What a nanobody needs to bind a bacterial surface antigen domain: questions and answers

The most distinctive residue of this site is a tryptophan near the end of the target chain, a broad aromatic surface that a binder can lie against. Around it lie small nonpolar residues, a glutamine and several charged side chains. The target is a surface antigen domain-containing protein from the bacterium Bosea, and the binder is a nanobody, which meets it mainly through its three CDR loops. The structures here are computed, and each outcome is a change in binding that is predicted, not measured.

Target sequence: MPSRGSQKPSALSSLAAELGPEDLRRADGAMAVALDPQGNGASVSWDNPQSGSKGSFTPVGGPFLRSDEICRAFVAAVQTQTKPAKLQGMACRPSGGEWAVKDVKPWKG
Starting nanobody: EVQLVESGGGLVQAGGSLRLSCVASGIDVEDYMMAWYRQPPGNERDWVATILADITHYADSVKGRFTVSRDNAKNTLYLQMNSLEPEDTATYYCWDVLNDIWGQGTLVTVSS

Folding the sequences together gives this model.
């Protein structure tokens, strides 16, 4: 039975392997604040002193509707103990729901 | 070095159409989140549209009238503007979001 499954070909999937559950919980919290449609578009940082991991989310443009969800584009930086990364993507949430990342593309430059 | 050069601006009457171009060098536009912003006279830059891969999205004020597209062979981003209104008068900029590189802008003036 293949457990490899649907490894996503994105930096977020790769970084998820290096980020523990608490890192991801903090990152998700920062993302939700940064992408909030009522926010001011400012960058929001997160950090986990236990792991040393940290990062930020910066919204790009305003919120928009897609498939009955509210979506917003973003760029993100993530720093783990061994490698920094930047990524660009889009997250969406249904009405009253939570943000989920829909598309992520690592920086190639 | 990354460079973005906008062109295609000009004077157009309300209800008209105009297509802006943004020619890029130093990056392949298909790989980066690219955006169009505009700056009305005396105001701050406002978001117009964004493209990442095949996903496009627009500010409410232009949705249905403006379309972003990309020609990868020419490394060029386009903004097709239809049903132009005087409120669309602005300098239009393309932006390489991740690298934080802006073009010089191209002026669009929509007369009533």
């Amino acid at each position: 039975m293949p457990s490899r499954g649907s490894q996503k070909p994105s930096a977020l999937s790769s970084l998820a392997a290096e980020l523990g559950p608490e890192d991801l919980r903090r990152a998700d919290g920062a993302m939700a604040v940064a992408l909030d449609p009522q926010g001011n578009g400012a960058s929001v940082s997160w950090d986990n002193p236990q792991s040393g991991s940290k990062g930020s989310f910066t919204p790009v443009g305003g919120p928009f509707l897609r498939s009955d969800e509210i979506c917003r584009a973003f760029v993100a930086a993530v720093q783990t103990q061994t490698k920094p990364a930047k990524l660009q993507g889009m997250a969406c949430r249904p009405s009253g729901g939570e943000w989920a990342v829909k598309d992520v593309k690592p920086w190639k430059g | 070095e990354v460079q973005l050069v906008e062109s295609g601006g000009g004077l157009v009457q309300a209800g008209g159409s105009l297509r802006l171009s943004c020619v890029a060098s130093g990056i392949d536009v298909e790989d980066y989140m690219m955006a169009w912003y505009r700056q009305p006279p005396g105001n701050e830059r406002d978001w117009v549209a964004t493209i990442l891969a095949d996903i496009t999205h627009y500010a409410d004020s232009v949705k249905g009238r403006f379309t972003v597209s990309r020609d990868n062979a020419k490394n060029t981003l386009y903004l097709q503007m239809n049903s132009l209104e005087p409120e669309d008068t602005a300098t239009y900029y393309c932006w390489d979001v991740l690298n934080d590189i802006w073009g010089q802008g191209t002026l669009v003036t929509v007369s009533s």

Residues are numbered sequentially along each chain. The tryptophan is the target's Trp107. In the starting model, the binder's Tyr32 (CDR1) and Leu98 (CDR3) lie against it, while Asp31 (CDR1) pairs with the target's Lys105 and Lys108. Each mutant below is compared with the baseline, the best design so far.

The first mutant carries M33P in CDR1, L52M and I55F in CDR2, and L98R in CDR3. Does it rank above or below the starting design?

Result: It ranks better, and becomes the baseline. Met33 touches the target's Val60, Ala73 and Gln88 and makes a backbone hydrogen bond to Gln88; Pro33 gives up that bond but meets Val60, Val75, Gln88 and Trp107. Position 52 moves from Gln88 and Gly89 to Val60 and Ala73, and position 55 from Arg66 and Met90 to Gly89. Arg98 loses Val75, stays on Lys86 and Trp107, and bonds to the backbone of Gly109, though its charge matches that of nearby Lys86. The whole pose shifts, and the side chain of the binder's Thr50 now bonds to the backbone of Val60. With four substitutions together, none can be credited alone.

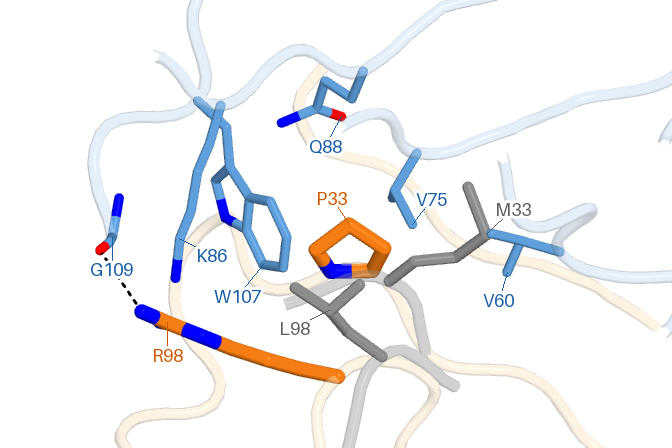
M33P and L98R with the old side chains in gray, the new ones in orange and the target's Val60, Val75, Lys86, Gln88, Trp107 and Gly109 in blue, the old binder laid onto the new pose. Only one of the repeated predictions is pictured each time, with dashes for its possible hydrogen bonds; the discussion ignores those that don't recur across predictions.

Next comes P33V/V97G, one substitution in CDR1 and one in CDR3. What happens to predicted binding?

Result: It is sharply reduced, so the baseline stays. Pro33 touches Val60, Val75, Gln88 and Trp107 of the target, and Val97 sits against Thr58, Val60 and Val75. The mutant has no reliable predicted placement, so its new contacts cannot be read. Glycine has no side chain to replace valine's nonpolar contact, which may contribute, but the pair does not separate the two effects.

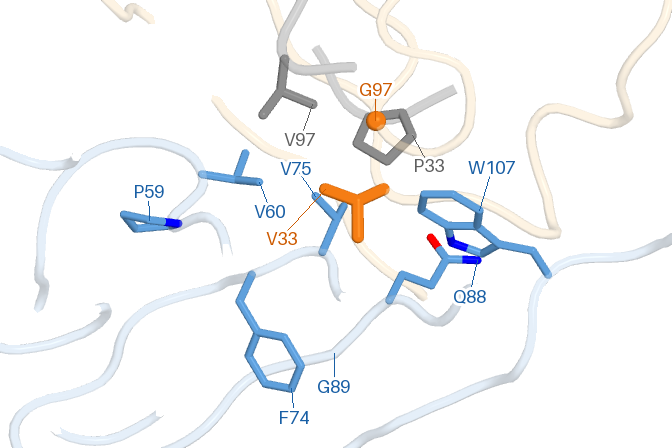
P33V and V97G near the target's Pro59, Val60, Phe74, Val75, Gln88, Gly89 and Trp107.

H57D/V97M changes CDR2 and CDR3. Is this mutant expected to be a stronger or a weaker binder?

Result: Much weaker, and the baseline is kept. His57 rests on the target's Phe64, and Val97 on Thr58, Val60 and Val75. Again the model settles on no dependable pose. A charged aspartate is probably a poor partner for aromatic Phe64, yet the longer Met97 could equally be at fault.

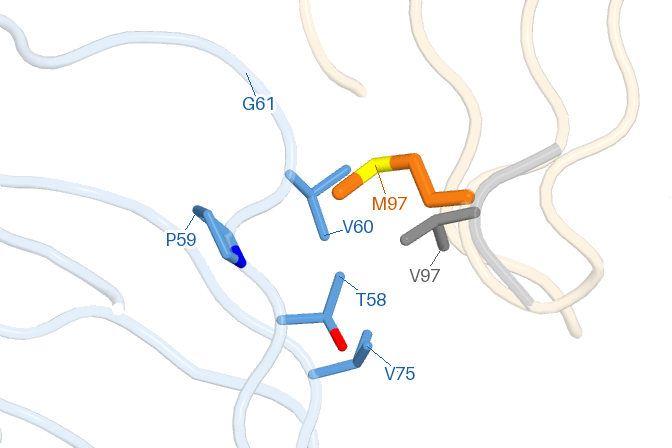
V97M near the target's Thr58, Pro59, Val60, Gly61 and Val75, the mutant laid onto the earlier design's pose.

D54N/R98E alters the charge at two places, in CDR2 and CDR3. Does the predicted effect come out positive or negative?

Result: Positive, and this mutant is the new baseline. Asp54 forms a salt bridge with the target's Lys105, whereas Asn54 makes only slight contact with Asp103 and Lys105. The binder's Asp31 takes over the bridge to Lys105. Arg98 sits near like-charged Lys86; Glu98 forms a salt bridge with it and stays against Trp107, while the bond to Gly109 goes. Replacing repulsion with attraction at Lys86 plausibly helps, though D54N arrives at the same time.

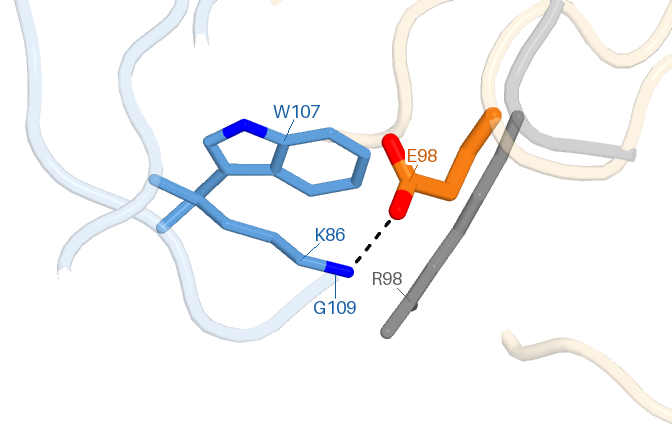
R98E near the target's Lys86, Trp107 and Gly109.

M52L/N54D/F55I/H57D places four substitutions in CDR2. How does the mutant rank?

Result: Far worse; the baseline does not change. Met52 touches Val60, Ala73 and Gln88 of the target, Phe55 touches Ala73, Gly89 and Met90, and His57 touches Phe64 and Ala73. None of these contacts can be traced in the mutant, whose pose is unreliable. Loss of the aromatic ring at 55 or the new charge at 57 may matter, but the group cannot say which.

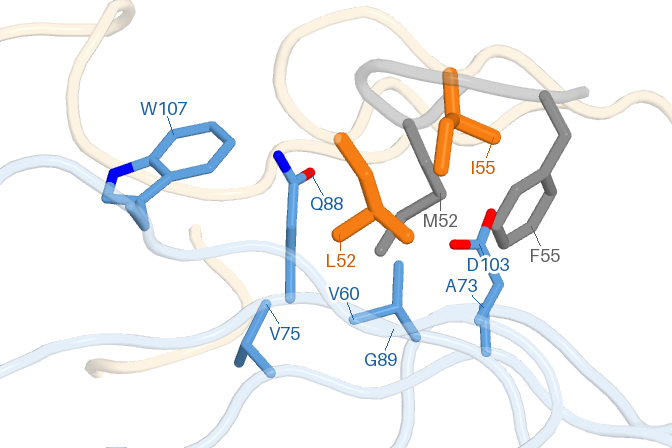
M52L and F55I near the target's Val60, Ala73, Val75, Gln88, Gly89, Asp103 and Trp107.

H57V is a single substitution in CDR2. Does it bring a predicted gain or a loss?

Result: A gain, and the mutant becomes the baseline. His57 touches the target's Phe64 and Ala73; Val57 keeps only Phe64. The contact list therefore shrinks and does not itself explain the improvement. One possible reason is that nonpolar valine suits the Phe64 ring better than the more polar histidine. Here the effect belongs to one substitution.

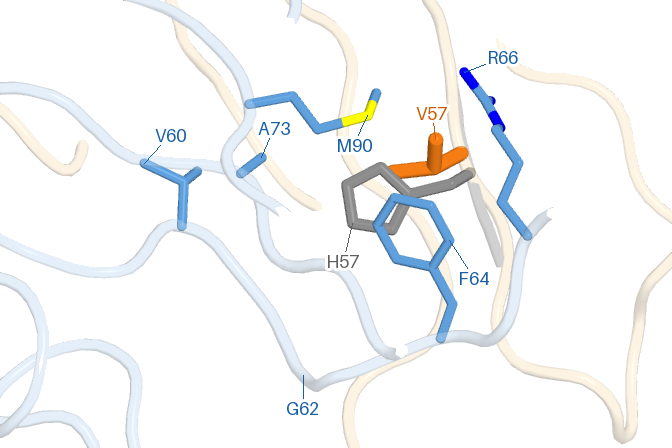
H57V near the target's Val60, Gly62, Phe64, Arg66, Ala73 and Met90.

A53V/N54E alters two neighbours in CDR2. Is predicted binding improved, unchanged or reduced?

Result: Reduced, so the baseline holds. Val53 retains the backbone hydrogen bond to the target's Gln88 but leaves Lys105, while Glu54 settles against Lys105. Meanwhile Asp31 loses both its backbone bond to Gln88 and its salt bridge with Lys105. The new acid may compete with Asp31 for that lysine, although the bulkier Val53 could also contribute.

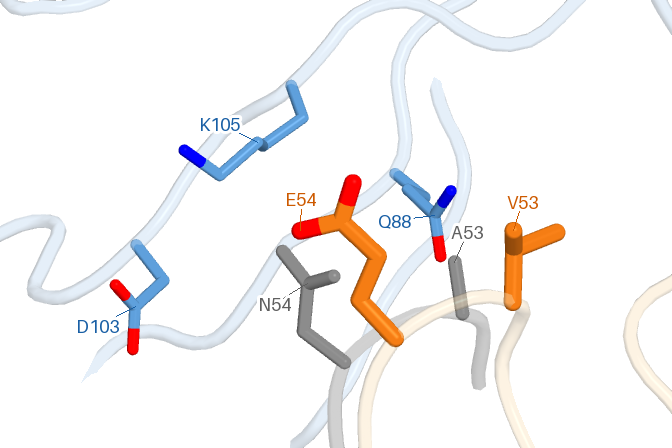
A53V and N54E near the target's Gln88, Asp103 and Lys105.

Y32R/E98I changes both loops that meet the tryptophan. Where does the mutant rank?

Result: Level with the baseline, which is retained. Arg32 still lies against the target's Trp107, as Tyr32 does. Ile98 also keeps Trp107 and gains Val75, but loses Lys86 and its salt bridge. Nonpolar contact may offset the lost charge pair, though two substitutions are mixed here.

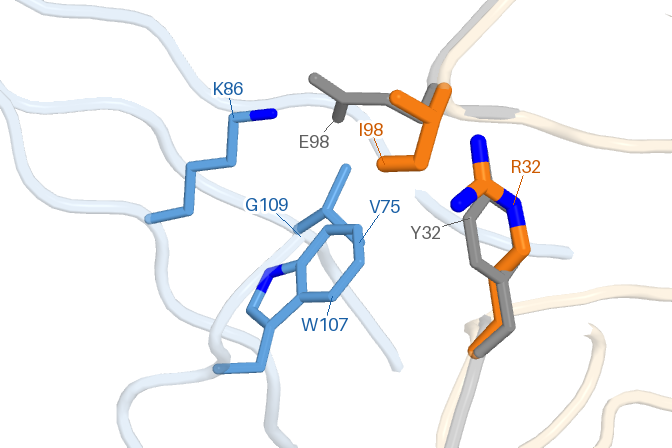
Y32R and E98I near the target's Val75, Lys86, Trp107 and Gly109.

D31S/Y32S puts two small polar residues side by side in CDR1. Is the predicted effect positive or negative?

Result: Negative, and the baseline remains. Asp31 gives a backbone hydrogen bond to the target's Gln88 and a salt bridge with Lys105; Ser31 makes only slight contact with Gln88 and Trp107. Tyr32 lies on Trp107, but Ser32 has no stable partner. Serine offers neither the charge nor the ring, a likely reason for the loss, but the two positions are not separated.

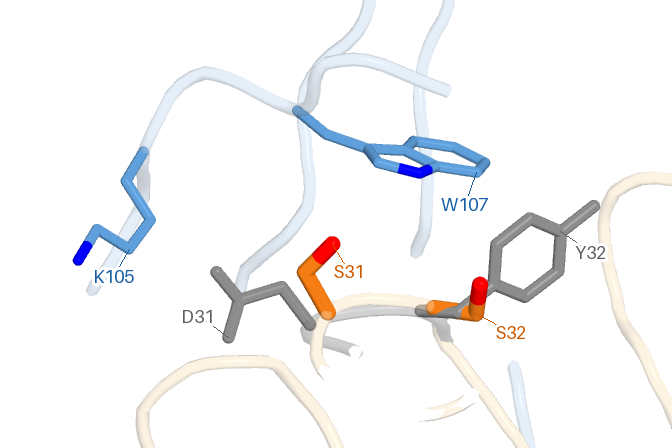
D31S and Y32S near the target's Lys105 and Trp107.

Y32H/N54D pairs a CDR1 substitution with the return of an aspartate in CDR2. Is it a stronger binder, a weaker one or neither?

Result: Neither, by prediction; the ranking is about equal and the baseline stays. His32 keeps contact with the target's Trp107. Asp54 regains a salt bridge with Lys105 but lies near like-charged Asp103, and Asp31 loses its own bridge to Lys105. One acid appears to replace the other, which would fit the flat outcome.

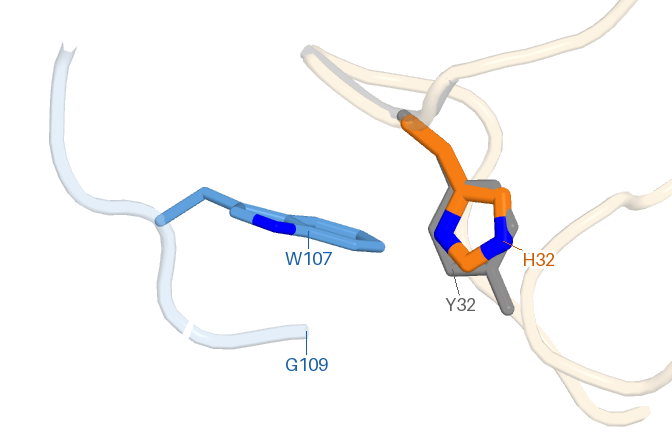
Y32H near the target's Trp107 and Gly109.

E98W sets a large aromatic residue in CDR3. What does this single substitution do to the ranking?

Result: Almost nothing, so the baseline is kept. Glu98 touches the target's Lys86 and Trp107 and forms a salt bridge with Lys86. Trp98 loses the bridge but covers Val75, Ala76, Lys86 and Trp107, while the binder's Pro33 loses Trp107. Broader contact perhaps makes up for the missing charge pair.

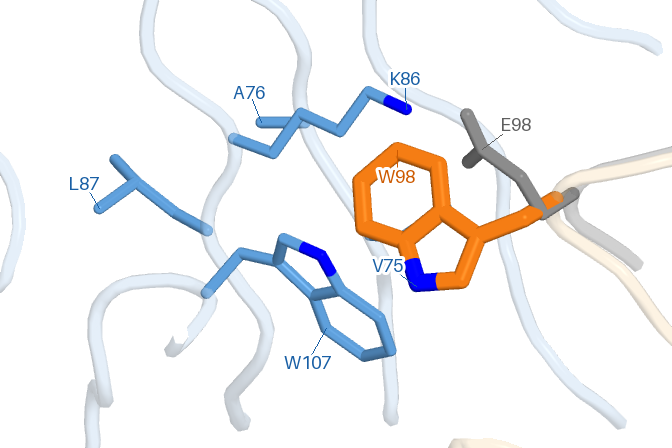
E98W near the target's Val75, Ala76, Lys86, Leu87 and Trp107.

Y32I/A35V makes two nonpolar substitutions in CDR1. How does predicted binding respond?

Result: It is reduced, and the baseline stands. Tyr32 rests firmly on the target's Trp107; Ile32 makes only slight contact with it and Gln88. Position 35 grazes Val60 before and after. Losing the aromatic partner for Trp107 is the likelier cause, but A35V is not tested alone.

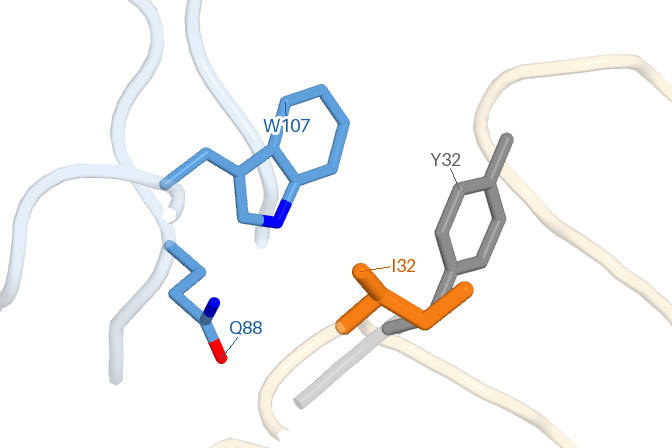
Y32I near the target's Gln88 and Trp107.

Y58R is a single substitution in CDR2. Does a new positive charge here change the outcome?

Result: Predicted binding is essentially unchanged, and the baseline is retained. Both Tyr58 and Arg58 make only marginal contact with the target's Phe64. A side chain this peripheral probably has little influence.

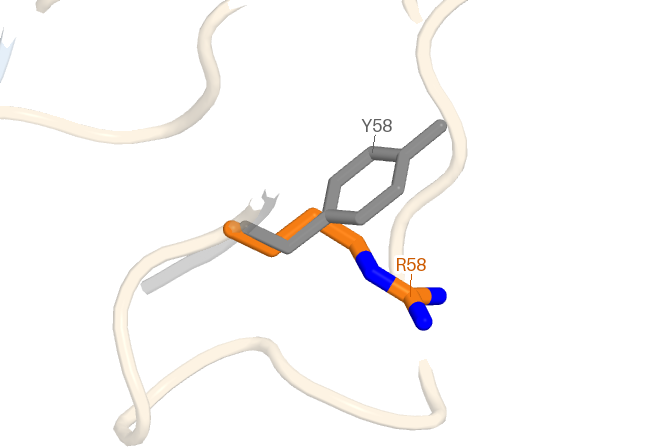
Y58R, with no target residue close enough to be drawn.

M34S/A35Y/T50M/F55M spans CDR1 and CDR2. Does the mutant rank better or worse?

Result: Much worse; the baseline is unchanged. The side chain of Thr50 bonds to the backbone of the target's Val60, and Phe55 touches Ala73, Gly89, Met90 and Asp103. Met34 and Ala35 only graze Val60. The mutant has no trustworthy pose. Methionine cannot replace threonine's hydrogen bond, one possible factor among four substitutions.

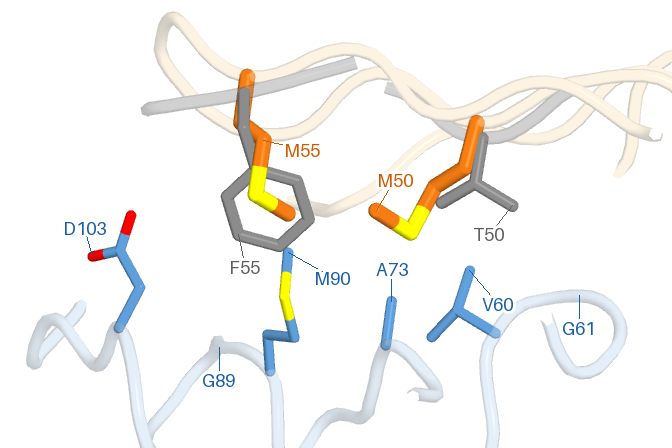
T50M and F55M near the target's Val60, Gly61, Ala73, Gly89, Met90 and Asp103, the mutant laid onto the earlier design's pose.

P33S is a lone substitution in CDR1. Is a gain or a loss predicted?

Result: A large loss, leaving the baseline in place. Pro33 touches the target's Val75, Gln88 and Trp107, while Ser33 keeps only a hydrogen bond to Gln88. Asp31 also loses its backbone bond to Gln88 and its salt bridge with Lys105. Small, polar serine probably cannot supply the nonpolar contact that proline gives.

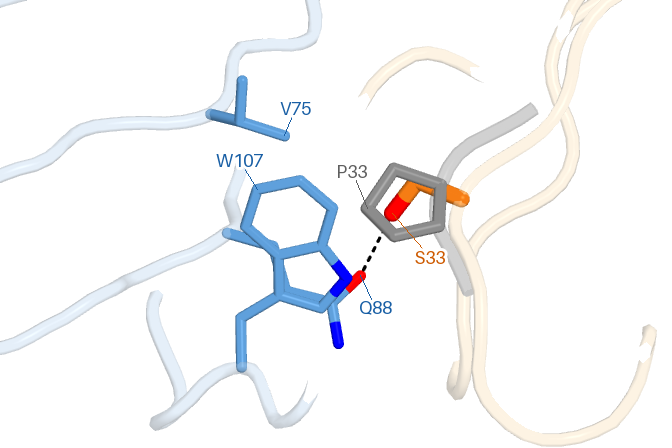
P33S near the target's Val75, Gln88 and Trp107.

D31N/Y32K/F55L/E98M touches all three CDRs. Is this mutant expected to bind more strongly or more weakly?

Result: More weakly, so the baseline is not replaced. Asn31 keeps the backbone bond to the target's Gln88 but not the salt bridge with Lys105. Lys32 finds no lasting partner, Leu55 retains only Gly89, and Met98 trades Lys86 for Val75 while staying on Trp107. Lost charge pairing and aromatic contact may both contribute, in unknown shares.

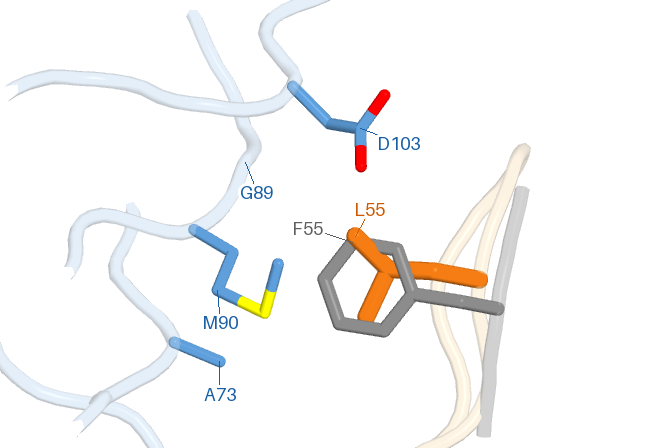
F55L near the target's Ala73, Gly89, Met90 and Asp103.

The best design overall is therefore the H57V mutant, which also carries the earlier M33P, L52M, I55F, D54N and L98E changes. It ranks far better than the starting nanobody, with a confident predicted interface.

Final design: EVQLVESGGGLVQAGGSLRLSCVASGIDVEDYPMAWYRQPPGNERDWVATIMANFTVYADSVKGRFTVSRDNAKNTLYLQMNSLEPEDTATYYCWDVENDIWGQGTLVTVSS

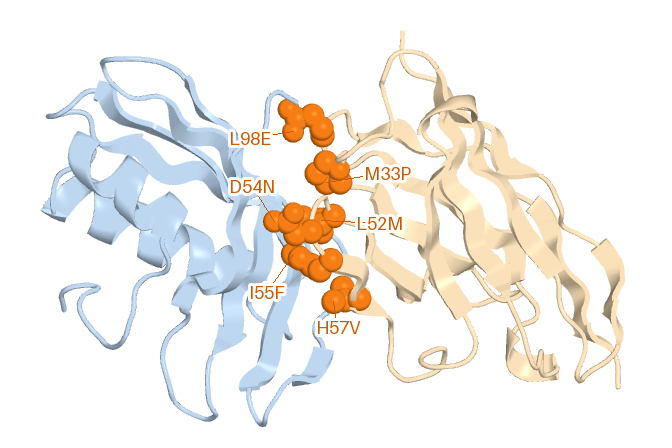
The whole final complex, with the target in pale blue, the binder in pale orange and the side chains that differ from the start as orange spheres.

What does this target want from a binder? The predictions favor proline at 33, against Val75, Gln88 and Trp107; serine there is the clearest single loss. At 32 they favor a side chain that stays on Trp107: tyrosine, arginine and histidine do, while serine, isoleucine and lysine appear in weaker mutants, always with companions. Position 98 is more forgiving. Glutamate pairs with Lys86, but tryptophan ranks equally, so contact with Trp107 seems to matter more than the charge.

One acid facing Lys105 appears enough, at 31 or 54. In CDR2, valine at 57 suits Phe64, while aspartate there occurs only in failed groups. Phenylalanine at 55, threonine at 50 and valine at 97 are worth keeping, though their replacements are tested only in combination. Position 58 tolerates change. What the predictions advise against is small polar residues facing Trp107, a charge facing Phe64, and many simultaneous changes in CDR2.